Mutating a minibinder against a Paenibacillus carrier domain

The target is a carrier domain-containing protein from Paenibacillus: MSDFELEVRSKLQEIVGGLTSADVSEINDNVDLIQDIGLNSIDMIQLIVIVEQKFQIEIPAEDMIISNFQIYGKVIEYILEKVNVKGGDV

The starting design is a 65-residue minibinder: SNEDETIDIILKNRDEIIKMVRERMAKEGEGIDDEQAKFLKQYEIYKPILKEIVEKEKEEEEEEN

The site centers on the target helix running from S41 to K54, where hydrophobic I42, I45 and I50 lie among polar D43, Q46 and E52. A neighboring target loop carries M64 and I65. The binder lays two helices across this surface.

Every structure and every effect on binding here is a computer prediction, not a measurement. Each mutant is made from, and compared with, the best design so far, called the template. Mutations are always in the binder, and target residues are identified as such.

What do R14M and F39I do to the strength of the complex? They are predicted to weaken it greatly. In the template, R14 on helix 1 forms a salt bridge with target D43, and F39 on helix 2 nestles among target M44, I45, I48 and M64. The mutant cannot be placed reliably, so losing the charge, the ring or both could be responsible.

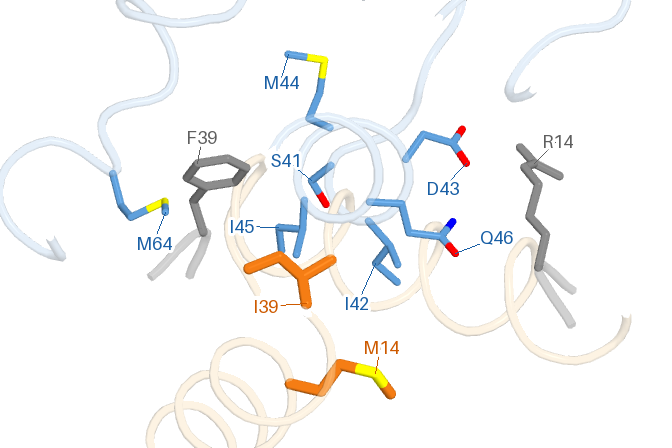
F39I and R14M overlaid on the template's pose near target D43, I45 and M64, with old side chains gray, new ones orange and target residues blue. The close-ups each come from a single predicted structure, whose polar contacts are dashed; only those that persist from model to model count as bonds in the text.

Is binding worse or better with E3A, Q36M and F39Y? Far worse, the prediction says. A3 loses the hydrogen bond to target Q56, and M36 loses the one to the backbone of target I66. Y39 no longer reaches target M44 or I48, perhaps because its hydroxyl suits that oily patch poorly.

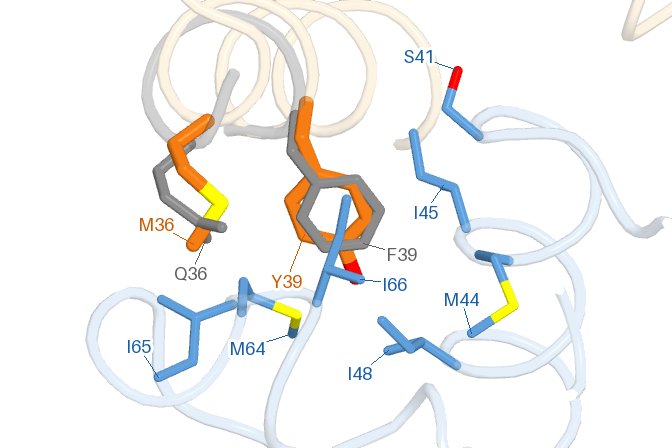
F39Y and Q36M beside target I45, M64, I65 and I66.

If only improvements are kept, does a mutant with I18K, Q36A and F39I qualify? It doesn't; predicted binding falls sharply, with no dependable pose. Lysine puts a charge where I18 touches target I42, alanine cannot make the side-chain hydrogen bond of Q36, and the F39 ring is gone. Any of these could hurt.

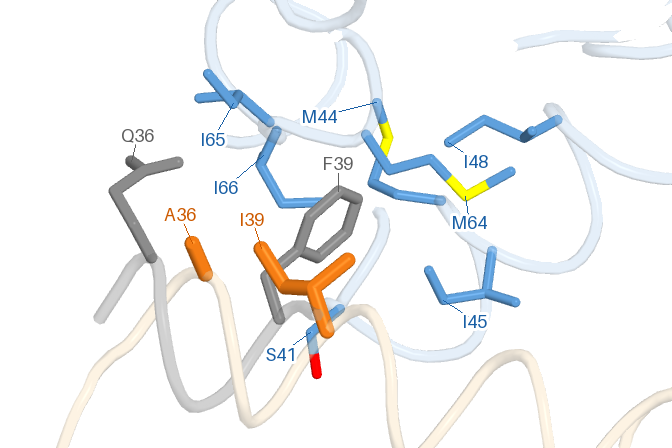
F39I and Q36A near target M44, I48, I65 and I66.

How do R14M, V21D and L40V affect the complex? They weaken it severely in the model, leaving the binder's position uncertain. Besides removing the salt-bridging arginine, they put an acid where V21 meets target I42 and shorten the side chain resting on target M64. Burying an unpaired charge is generally costly.

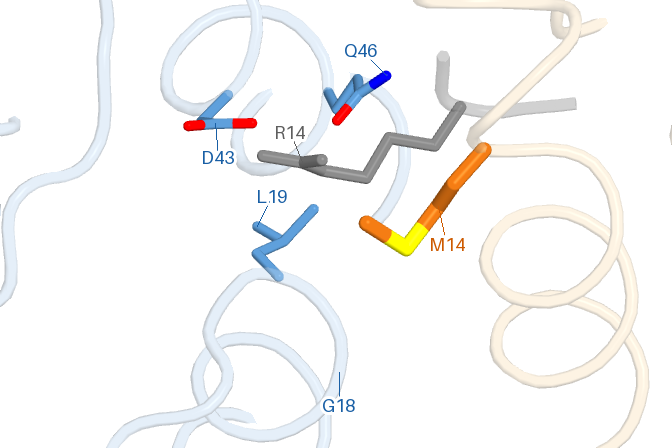
R14M with target G18, L19, D43 and Q46.

Is binding worse or better with E3P and L11F, both on helix 1? It is predicted to be better, and this mutant becomes the template. L11 only grazes target G18, L19 and I50, whereas the larger F11 settles against them. R14 gains hydrogen bonds to target Q46 and the backbone of target L19. P3 keeps contact with target Q53 but gives up the hydrogen bond to target Q56. Filling space at position 11 is a plausible explanation, though proline may also suit the start of the helix.

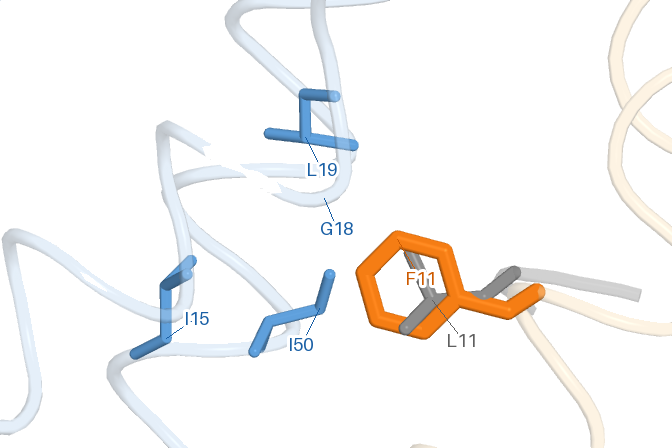
L11F beside target I15, G18, L19 and I50.

Do I7E and K47L earn a place? They don't; expected binding drops steeply, and no clear pose emerges. In the template, I7 lies against target I50, Q53 and K54, while K47 on helix 2 pairs with target E52. The mutations probably spoil hydrophobic packing on one helix and charge pairing on the other.

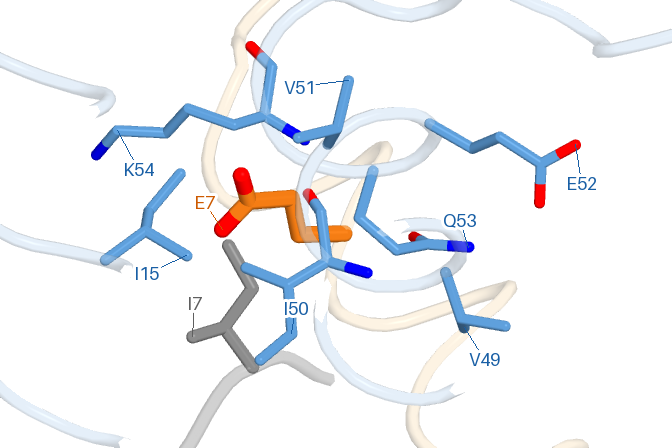
I7E overlaid on the template's pose near target I50, Q53 and K54.

What do F11A, I17F and L40M do to the complex? They weaken predicted binding. A11 loses the ring's contacts with target G18, L19 and I50, and R14 loses its links to target D43 and Q46. F17, like I17, only brushes target Q46, while M40 keeps target M64 but leaves target A61. This fits a role for F11 in supporting R14, without proving it.

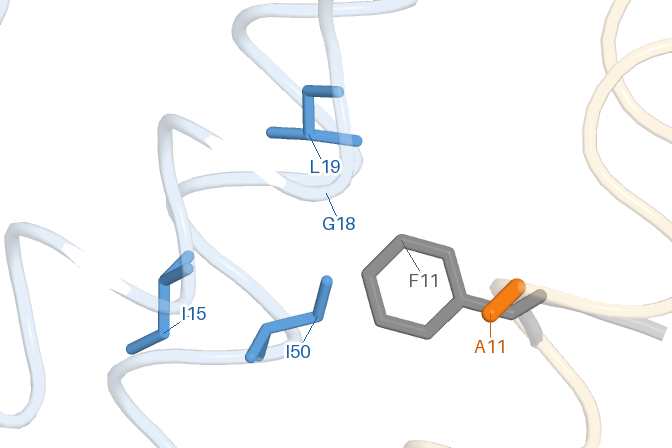
F11A near target I15, G18, L19 and I50.

Does binding get worse or better with V21I, Q36W and F39I? Much worse, as modelled, and the binder has no reliable placement. V21I adds a little bulk beside target I42, tryptophan replaces the amide that bonds to the backbone of target I66, and branched isoleucine may not reach as far into the site as F39.

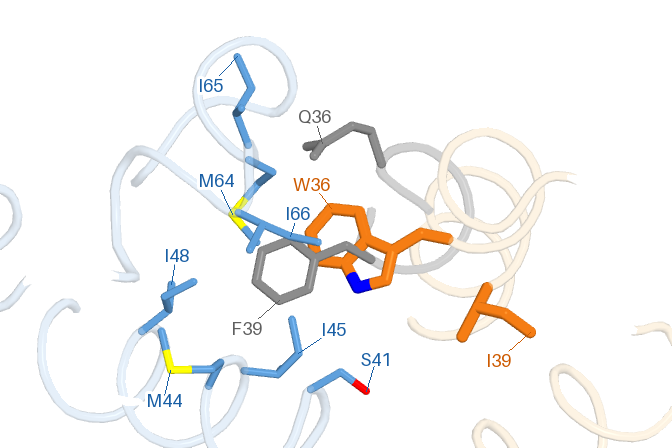
F39I and Q36W overlaid on the template's pose near target I45, M64, I65 and I66.

Are F39Y and L40F worth keeping? No; computed binding goes far down. F40 touches target A61 and M64 just as leucine does, but Y39 loses target M44, I48 and M64, and R14 lets go of target Q46. The contacts cast more suspicion on tyrosine, whose hydroxyl is hard to bury without a partner.

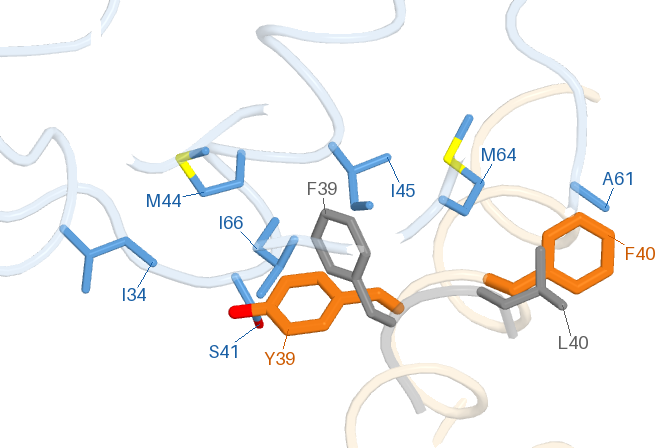
F39Y and L40F among target M44, I45, A61, M64 and I66.

What happens to the complex with I10T, F11H and Y43L? It is predicted to weaken greatly, with no trustworthy pose. I10 and F11 both cover target I50, and their replacements are more polar. On helix 2, Y43 spans target I45, I48, V49 and M64 and hydrogen-bonds to target E52, a bond leucine cannot make.

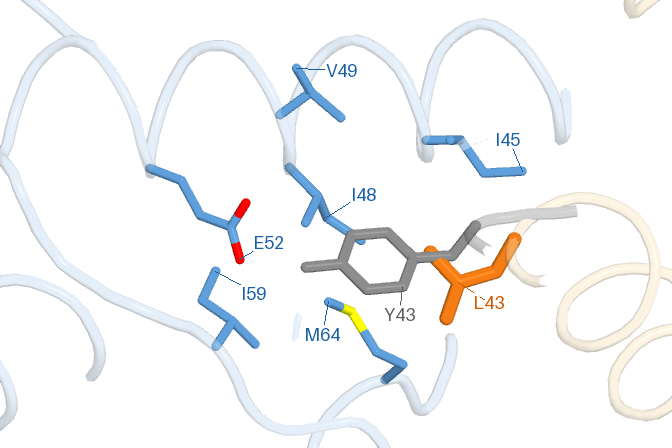
Y43L near target I45, I48, V49, E52 and M64.

Is binding worse or better with I18T, Q42Y and E64N? Better, by prediction, and all three enter the template. Q42 hydrogen-bonds to target S41 and touches target I45; Y42 trades that bond for broader packing across target S41, I42 and I45. T18 still meets target I42, and R14 gains a hydrogen bond to the backbone of target G18. Binder position 64 has no stable contact before or after. The extra nonpolar surface at 42 may help, but its share cannot be separated out.

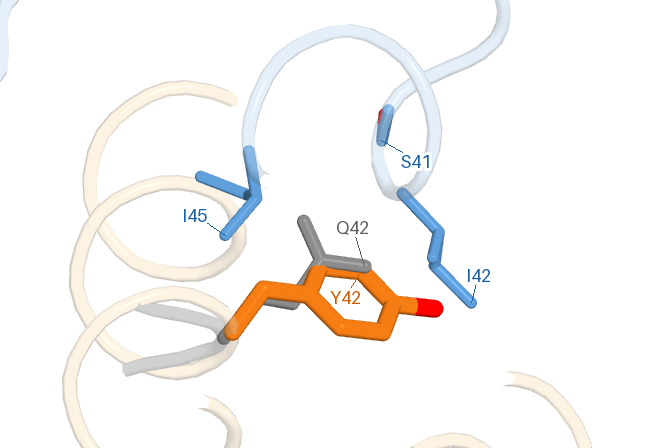
Q42Y beside target S41, I42 and I45.

Do I7M and L50V make the cut? They don't; predicted binding is far lower. M7 reaches target E14 and I15 but leaves target Q53, while V50, like L50, only skims target V49. Elsewhere, V21 loses target I42 and F39 loses target I65, so the new contacts may come at the price of shifting the binder.

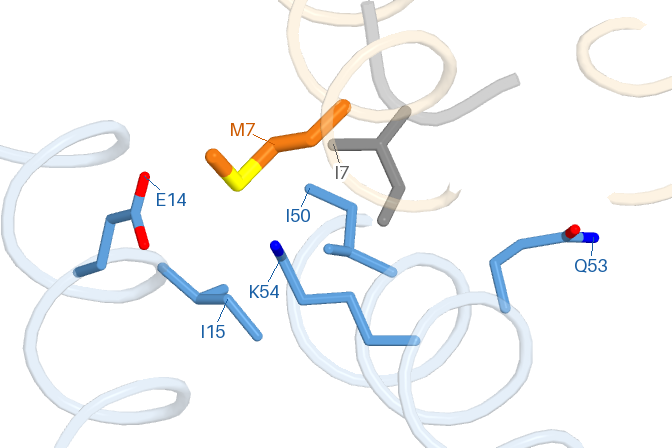
I7M among target E14, I15, I50, Q53 and K54.

What do Y42M and E63A do to the strength of the complex? Nothing notable is predicted, so the template stays. M42 keeps target S41 and I45 but loses target I42, and position 63 makes no lasting contact either way. A long nonpolar side chain seems able to stand in for the ring at 42.

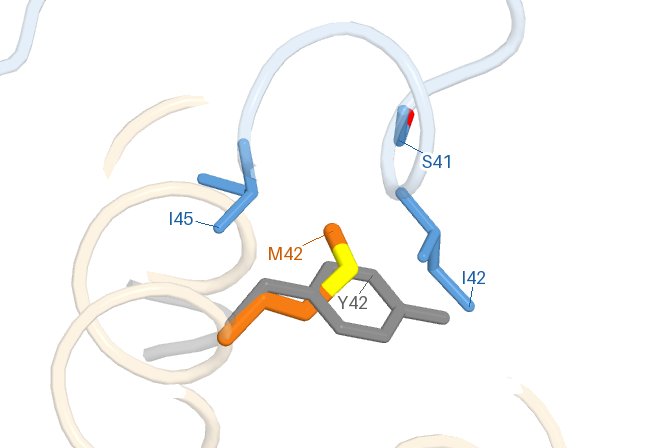
Y42M beside target S41, I42 and I45.

Is binding worse or better with Q36F, Y43M and Y46N? It is computed to be far worse, and the pose is unresolved. The side chains of Q36 and Y43 hydrogen-bond to the target backbone, which their replacements are ill equipped to do. Asparagine also offers much less surface than Y46, which lies over target I45, Q46 and V49.

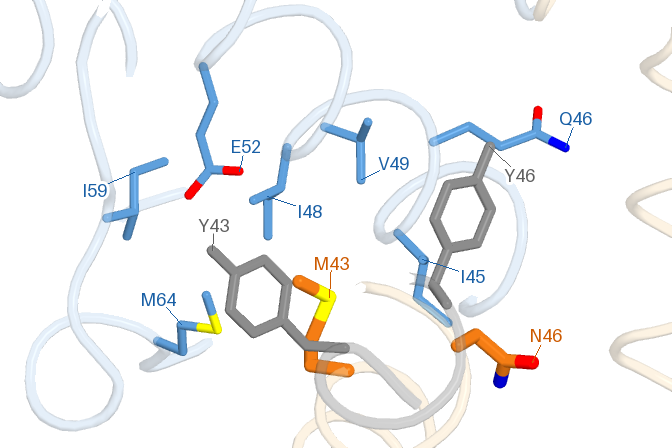
Y43M and Y46N near target I45, Q46, V49, E52 and I59.

Does the pair I7Y and Y43L qualify as an improvement? No; modelled binding falls a long way. Y7 gains target I15 but loses target Q53 and K54. L43 retains only target I45 and M64, without the hydrogen bonds to target E52 and the backbone of target I59. Hydrophobicity alone may not be enough at 43.

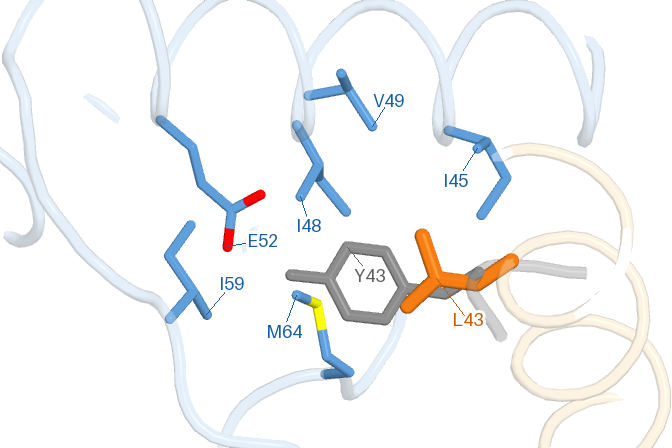
Y43L with target I45, E52, I59 and M64.

How do R14Y and R22A change the complex? They are expected to weaken it. Y14 still touches target L19 and Q46, but a neutral hydrogen bond to target D43 replaces arginine's salt bridge and wider bonding network. A22 hardly reaches target I42, which R22 leans on. A new hydrogen bond from T18 to target Q46 apparently does not compensate.

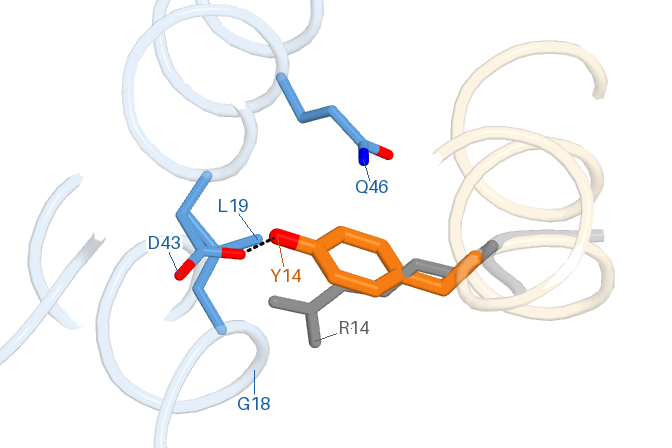
R14Y among target G18, L19, D43 and Q46.

Is binding worse or better with F39Y and Y46V? Far worse, in the prediction. Y39 touches only target S41 and I66, losing most of the hydrophobic patch, and the smaller V46 keeps target I45 but not target Q46 or V49. Helix 2 seems to lose much of its grip.

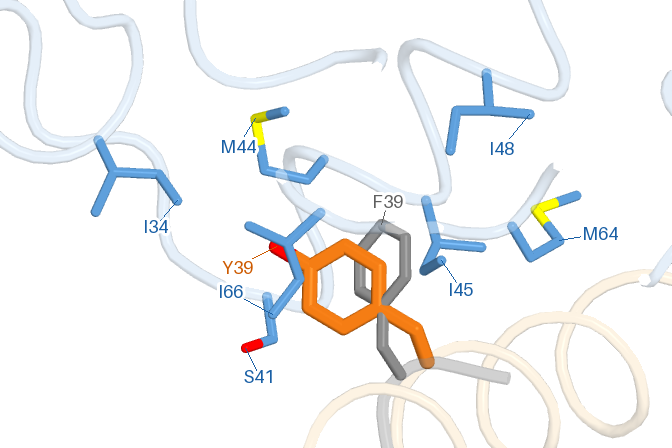
F39Y near target S41, M44, I48, M64 and I66.

Should R14F and L40D be carried forward? No; predicted binding drops heavily. F14 touches target Q46 but makes none of arginine's polar bonds. D40 loses target A61 and scarcely meets target M64, as might be expected of a charge facing nonpolar side chains.

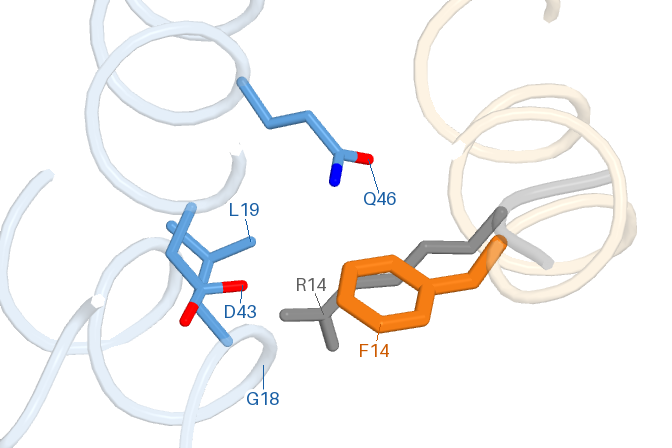
R14F beside target G18, L19, D43 and Q46.

What do I10F and R14F do to the strength of the complex? They weaken it greatly in the model. F10 keeps target I50 and adds target Q46, and F14 rests against target L19 and Q46. However, arginine's polar bonds are gone, I7 loses target Q53 and V21 loses target I42. Aromatic bulk appears a poor exchange for those interactions.

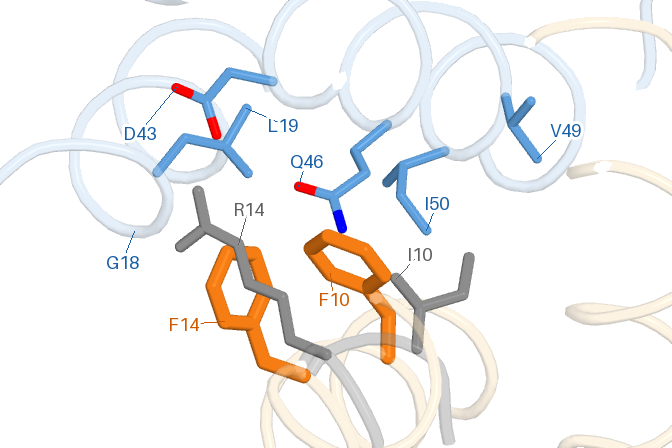
R14F and I10F near target L19, D43, Q46 and I50.

The best design carries E3P, L11F, I18T, Q42Y and E64N. It has a confidently modelled interface and is predicted to bind far better than the start.

Its sequence is: SNPDETIDIIFKNRDEITKMVRERMAKEGEGIDDEQAKFLKYYEIYKPILKEIVEKEKEEEEENN

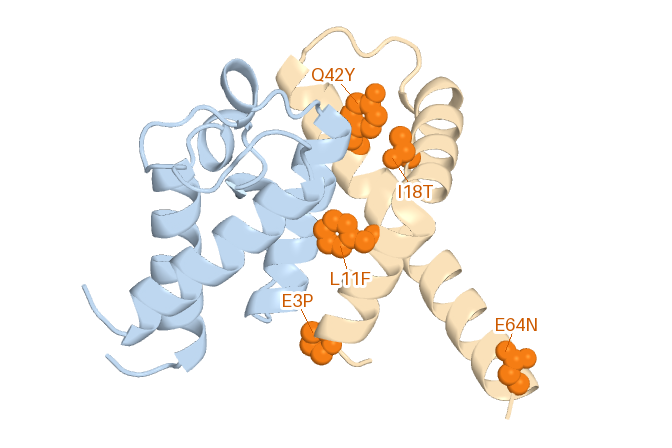
The final complex, with the target pale blue, the binder pale orange and side chains that differ from the start as orange spheres.

What does this target want from a binder? Every mutant combines mutations, so preferences at single positions are inferences. On helix 1, the predictions favor isoleucine at 7 against target I50, phenylalanine at 11 over target G18 and L19, and arginine at 14, which pairs with target D43 while hydrogen-bonding to target Q46 and nearby backbone.

On helix 2, they favor phenylalanine at 39 in the hydrophobic patch around target M44, I48 and M64, with leucine beside it at 40 and tyrosine or methionine at 42. Tyrosines at 43 and 46 cover target I45 and V49. Polar anchors complete the face, with Q36 bonding to the target backbone and Y43 and K47 engaging target E52.

The predictions argue against removing the charge at 14, putting acids at the packing positions 7, 21 and 40, or shrinking the rings at 11, 43 and 46. Even modest changes at 39 look risky, since every mutant with isoleucine or tyrosine there is predicted to bind far worse.